# Side-chain swaps in a minibinder against a Streptomyces DUF6098 family protein

The target was a DUF6098 family protein from Streptomyces.

Target sequence: MTKTVDLPTFSSLDELTRLITRRRGLYVRWSRGPESDLPKTSSTDDLTGIELPGLSASPLDLEDWWGERPVRIWVARRLYDYCYLPRVKDPRTRPWVLHGTETARGPDNEPLVTQIEPLGWIADQVIVEASRIITEQPGRWGPLDRDEPPEKPPHP

Starting binder sequence: MTREEIKKIVREELEKHRLDFSGSDEDVLVQAYLFVKDLRKRLGEDVDAVLVYEAFIEHFGDLSEKAFGALLKILRHVEAIERQR

Structure prediction before any mutation:
Amino acid sequence: MTKTVDLPTFSSLDELTRLITRRRGLYVRWSRGPESDLPKTSSTDDLTGIELPGLSASPLDLEDWWGERPVRIWVARRLYDYCYLPRVKDPRTRPWVLHGTETARGPDNEPLVTQIEPLGWIADQVIVEASRIITEQPGRWGPLDRDEPPEKPPHP
Amino acid sequence: MTREEIKKIVREELEKHRLDFSGSDEDVLVQAYLFVKDLRKRLGEDVDAVLVYEAFIEHFGDLSEKAFGALLKILRHVEAIERQR
Repeated sequence: MTKTVDLPTFSSLDELTRLITRRRGLYVRWSRGPESDLPKTSSTDDLTGIELPGLSASPLDLEDWWGERPVRIWVARRLYDYCYLPRVKDPRTRPWVLHGTETARGPDNEPLVTQIEPLGWIADQVIVEASRIITEQPGRWGPLDRDEPPEKPPHP
Repeated sequence: MTREEIKKIVREELEKHRLDFSGSDEDVLVQAYLFVKDLRKRLGEDVDAVLVYEAFIEHFGDLSEKAFGALLKILRHVEAIERQR
């Protein structure tokens, strides 16, 4: 049984936008929740089977290269990138926000986070709104987007 | 395993998974995830990003932008597996 009633829930993209404006060191993790995760000293990457020294998470902090584009769209993009995970992992996988310290990187170059402070769940409606916003953008802003040139096709 | 054996397995998984890049980014990512998971199951320590790339290009030819994005995602995970063994 999940313990979702123990944490507040972020109910809008605007709440998350305000949060990342005020504070840094923020991440989104997709899992059964902090009660399940926090006793662990490591995690296993479900895709690769690799044991990781920390909990994998998506960075939420605004990056300098985002430039003048709306912060709300940045937040939506960060949420949309991993919204597929419940379809390939445990269906009780839910997004939640945490503050923490990145100490390493995982196979997808994702932060591995320790010293975790859970901040709240992200409501399903926020994920739906994020997905709508990103799919409606005039450009290719999805997680399969090629904004960066490929630096490393495998060398022979 | 030989290079040919590895590529044969990659081709078999490409045929089995019937990756379809016309759908939503979410649908494409689910397909890519499950494809890598099956490659890991069959190839384990022998998975090889160069051979995955070669087999993928040989199978699809010219790639749409979305298909290329899926390939890059696949290759990042395969490279991580390679580095851990």

Every structure and every effect on binding described here was computed, not measured.

## The helix 2 and helix 4 contacts around target Tyr84, Arg87 and Arg140

After L29W, the binder was predicted to bind far more loosely than the starting design, which served as the baseline. Leu29, on binder helix 2, had rested against the target's Tyr84, Pro143 and Leu144. With tryptophan there, the binder could not be placed reliably, so there were no new contacts to inspect. The indole was probably too bulky for a hydrophobic patch that leucine already filled.

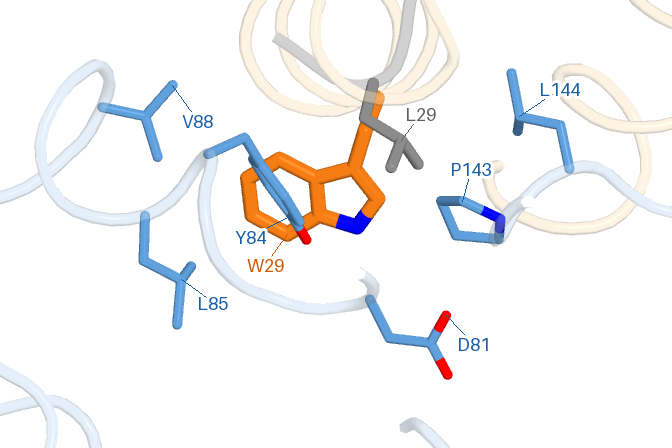
L29W laid onto the earlier design's pose, with the old side chain in gray, the new one in orange and target residues, including Tyr84, Pro143 and Leu144, in blue. Throughout, dashed lines are the polar contacts of just the one model drawn; the text follows the consensus of the predictions, so the two can differ.

As far as predicted binding went, E65T was highly detrimental. Glu65, on binder helix 4, had lain against the target's Arg140 and formed a salt bridge with it, whereas the variant had no dependable bound arrangement. Threonine is short and uncharged, so it presumably could replace neither the reach nor the charge pairing.

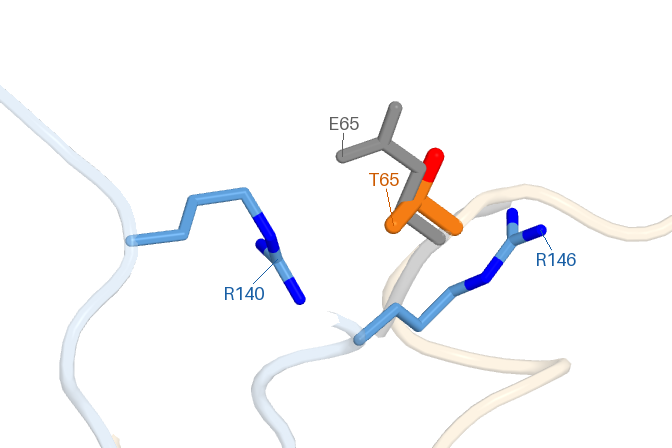
E65T laid onto the earlier design's pose, beside target Arg140 and Arg146.

D27N was expected to leave the binder holding the target less tightly. Asp27 on binder helix 2 had made a salt bridge with target Arg87, and the binder's placement became uncertain after the swap. Asparagine keeps nearly the same shape without the charge, which suggested that the charge itself mattered here.

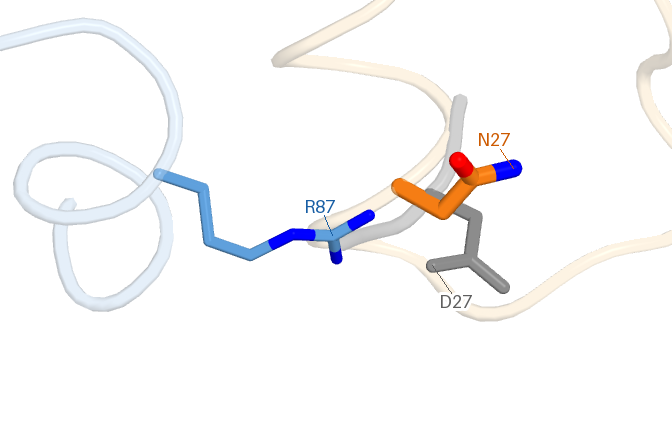
D27N shown next to target Arg87.

After E26N, the modelled binder bound far more tightly, and this variant became the baseline. Glu26 on binder helix 2 had touched target Tyr84 and paired with Arg87. Asn26 kept the Tyr84 contact, gave up the salt bridge and met target Pro143. A shorter, neutral side chain may have fitted better beside those rings, and the lost charge may have been dispensable because the binder's Asp27 still paired with Arg87.

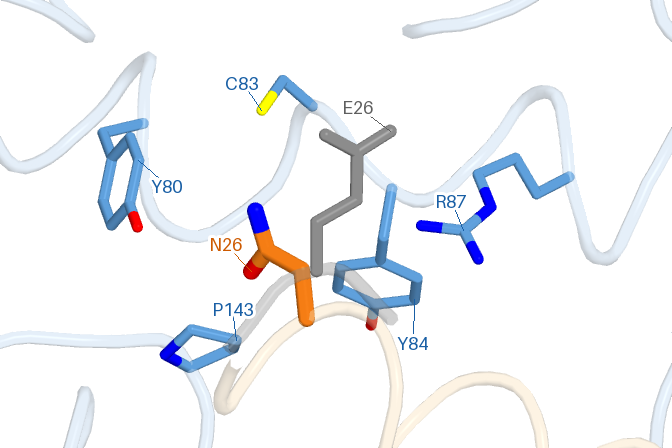
E26N among target Tyr80, Tyr84, Arg87 and Pro143.

For computed binding, L29Y was a large setback against the new baseline. The binder's Tyr29 still touched target Tyr84 but lost leucine's contacts with Pro143 and Leu144. The whole binder shifted, and its Asp25 and Arg40 came away from target Leu144 and Gly49, respectively. Together with the tryptophan result, this pointed to a site with too little room for a large aromatic ring.

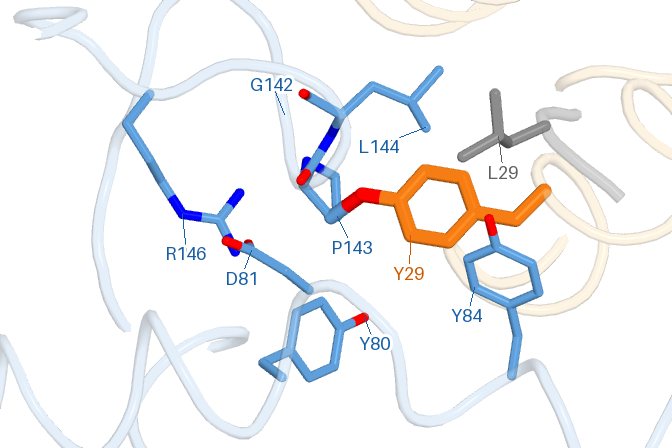
L29Y with target Tyr84, Pro143, Leu144 and their neighbors.

In the prediction, D25T left the binder gripping the target far less tightly. In the baseline, Asp25 on binder helix 2 had nestled against the target loop of Gly142, Pro143 and Leu144 and formed a salt bridge with Arg140. The variant gave no trustworthy complex. Threonine both removed the charge and added a branch near the backbone, and either change could have disturbed the fit against that loop.

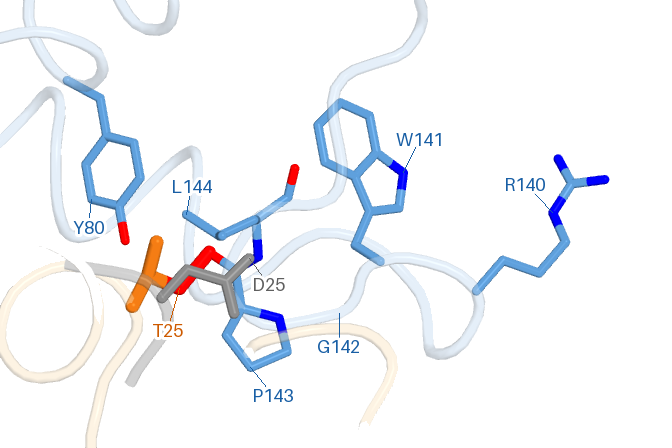
D25T beside target Tyr80 and the loop from Arg140 to Leu144.

After D27S, the binder was predicted to bind much more loosely. Serine could not reproduce the salt bridge from binder Asp27 to target Arg87, and no clear binding position emerged. As with asparagine, the missing negative charge was the likely cause, perhaps compounded by serine's shorter reach.

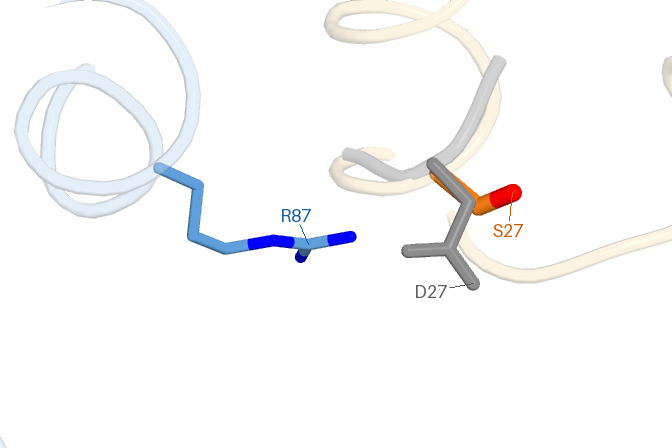
D27S shown next to target Arg87.

## Helix 4 opposite target Leu47 and Asp108

As far as modelled binding went, H77I was detrimental. His77 on binder helix 4 had sat against the target's Leu47, Thr48 and Asp108. Isoleucine retained Leu47 and Asp108 but lost Thr48, and the binder's Arg40 no longer touched target Gly49. The flat, polar histidine ring seemed better matched to this partly polar surface than a branched hydrocarbon.

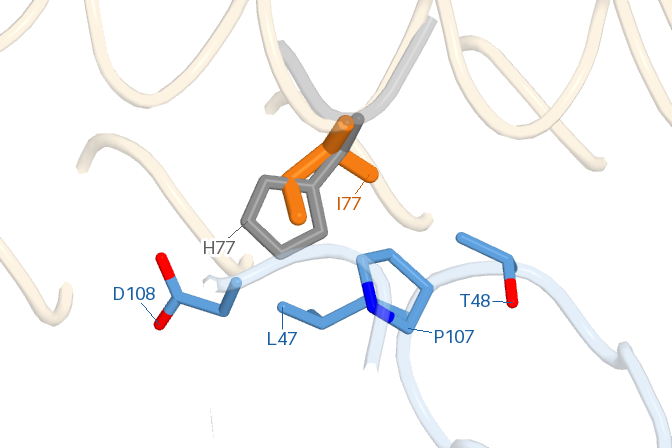
H77I facing target Leu47, Thr48, Pro107 and Asp108.

K73F was computed to leave the binder holding the target far more tightly, and it joined E26N in the baseline. Lys73 on binder helix 4 had formed a salt bridge with target Asp108 and touched Leu144, while Phe73 lay against Leu47 instead. Elsewhere, binder Glu65 gained close contact with target Arg140, binder Arg40 lost target Gly49, and binder Arg76 came near the similarly charged target Arg146. Covering Leu47 with a nonpolar ring plausibly outweighed these costs, since salt bridges must compete with water and often contribute little overall.

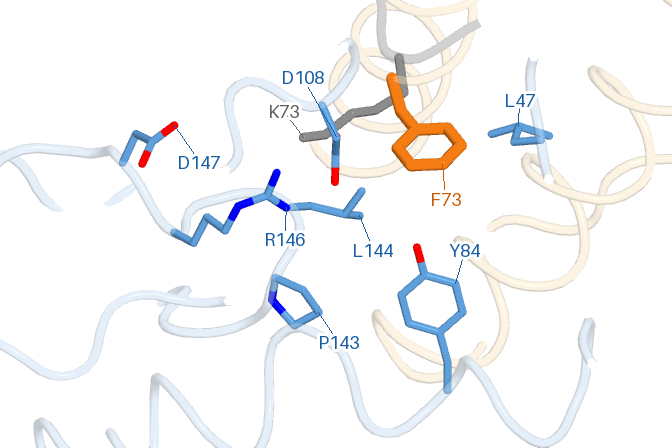
K73F with target Leu47, Asp108, Leu144 and Arg146 among the surrounding residues.

## The target's Tyr80 to Val88 helix and Thr48 loop

After N26H, the binder was expected to bind far more loosely than the E26N/K73F baseline. There, binder Asn26 had touched target Tyr80 and Tyr84. Histidine kept both, added Cys83 and Pro143, and hydrogen bonded to the Tyr80 backbone. Farther away, however, binder Leu34 left target Val88, binder Arg76 no longer lay against target Asp108, and binder Arg40 lost its hydrogen bond to the target's Asp46 backbone. The larger ring apparently gained local contacts at the expense of the overall fit, consistent with asparagine also having beaten the longer glutamate.

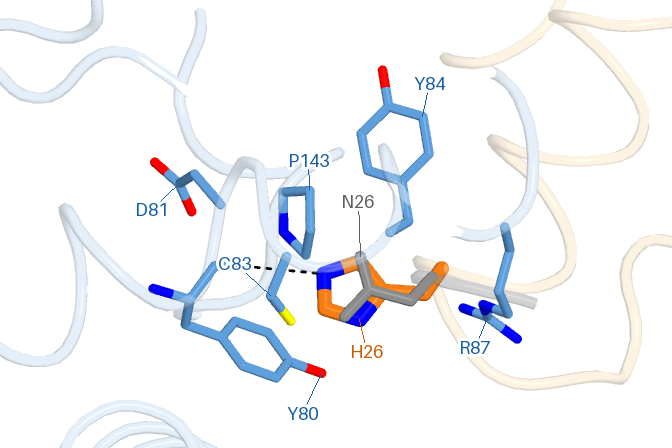
N26H among target Tyr80, Cys83, Tyr84 and Pro143.

In terms of predicted binding, I81M was roughly neutral, and the baseline kept isoleucine. Both side chains reached from binder helix 4 to target Thr48. The flexible methionine seemed to supply the same nonpolar contact without adding anything.

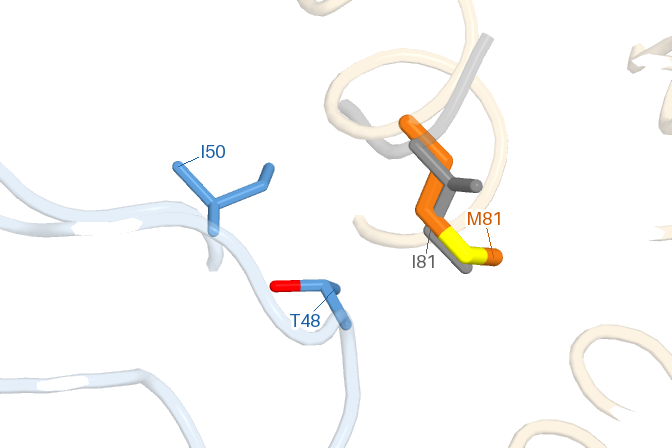
I81M beside target Thr48 and Ile50.

As modelled, V30L left the binder attached far less tightly. Leu30 on binder helix 2 touched the same target residues as valine had, namely Tyr84, Arg87 and Val88. Elsewhere, binder Asn26 gained a hydrogen bond to the target's Tyr80 backbone and binder Arg76 gained a salt bridge with target Asp147, while binder Glu65 lost its packing against target Arg140. These changes did not clearly explain so large a drop, though the extra bulk may have altered how the helices sat together.

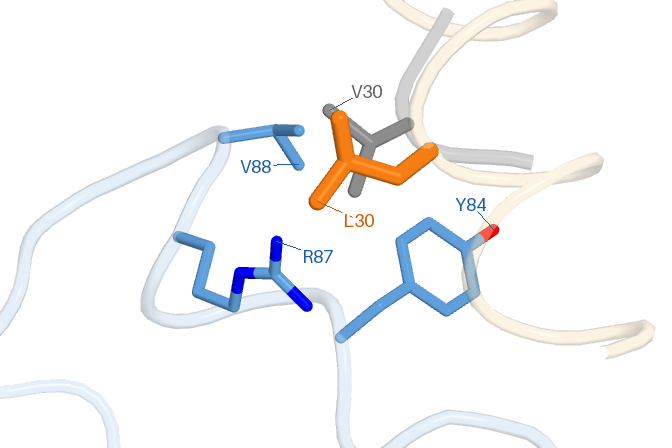
V30L facing target Tyr84, Arg87 and Val88.

After S24A, computed binding was much looser, and the binder's position on the target was no longer well defined. Ser24, in the binder loop just before helix 2, had only grazed target Tyr80, so direct contact did not account for the result. Serine in such a place often caps a helix by hydrogen bonding to its first turn. Alanine cannot do that, so the swap may have unsettled the interface residues that followed.

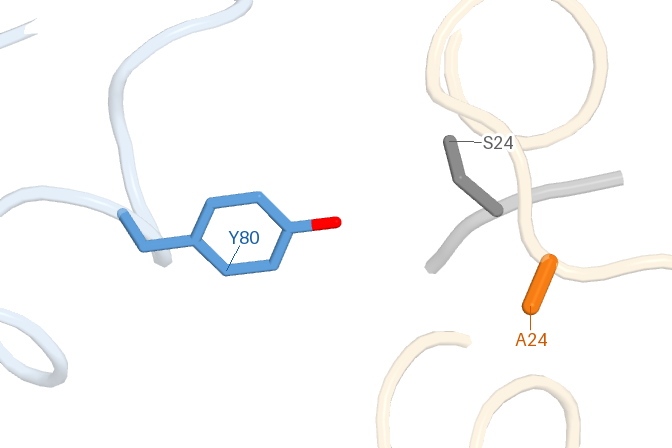
S24A shown near target Tyr80.

As for expected binding, I81L was detrimental. The binder's Leu81 still touched target Thr48, as isoleucine had, but binder Arg40 lost its hydrogen bond to the target's Asp46 backbone. Since unbranched methionine had been tolerated, the position of leucine's branch may have disturbed the fit along this loop.

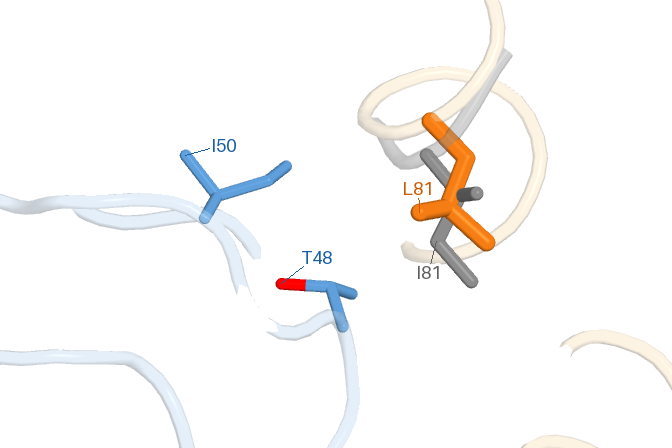
I81L beside target Thr48 and Ile50.

D27E was predicted to leave the binder holding the target far less tightly. The binder's Glu27 kept the negative charge, yet it only brushed target Arg87, with which Asp27 had formed a salt bridge. The longer side chain probably put the carboxylate in an unhelpful place. Alongside asparagine and serine, this suggested that the position needed both the charge and the length of aspartate.

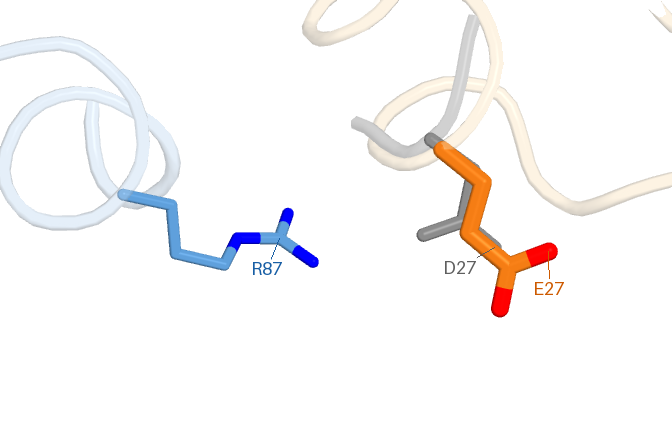
D27E shown next to target Arg87.

## The interface as a whole

The best design was E26N/K73F, which was predicted to bind far better than the starting design and had a confidently modelled interface.

Final binder sequence: MTREEIKKIVREELEKHRLDFSGSDNDVLVQAYLFVKDLRKRLGEDVDAVLVYEAFIEHFGDLSEKAFGALLFILRHVEAIERQR

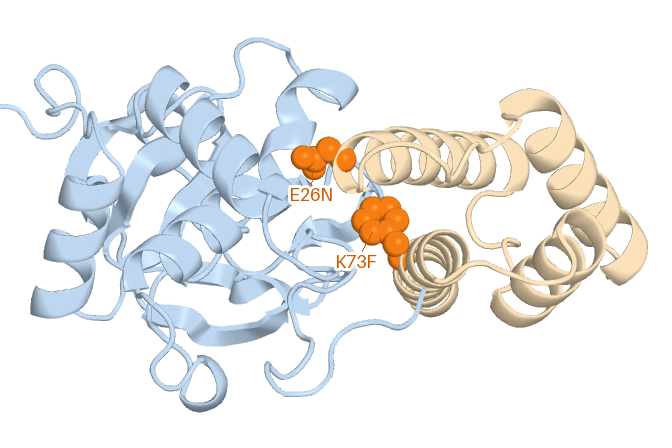
The whole final complex, with the target in pale blue, the binder in pale orange and the E26N and K73F side chains as orange spheres.

The predictions favored a compact, closely fitted start to binder helix 2. That meant Asp25 against the target's Gly142 to Leu144 loop, a small neutral Asn26 by target Tyr80 and Tyr84, and Asp27 paired with target Arg87, all preceded by Ser24. They also favored modest aliphatic side chains against target Tyr84, with binder Leu29 reaching Pro143 and Leu144 and binder Val30 reaching Val88. Farther along, the binder's Tyr33, Lys37 and Arg40 engaged the target's Asp46 to Thr48 loop, although no swap tested them.

On binder helix 4, the predictions favored an acidic Glu65 for target Arg140, a hydrophobic Phe73 on target Leu47, and His77 where target Leu47, Thr48 and Asp108 met. Either isoleucine or methionine at binder position 81 suited target Thr48. The changes to avoid in the binder were large aromatics at 29, extra bulk at 26 or 30, neutral replacements for the acids at 25, 27 and 65, a longer acid at 27, alanine at 24, isoleucine at 77 and leucine at 81.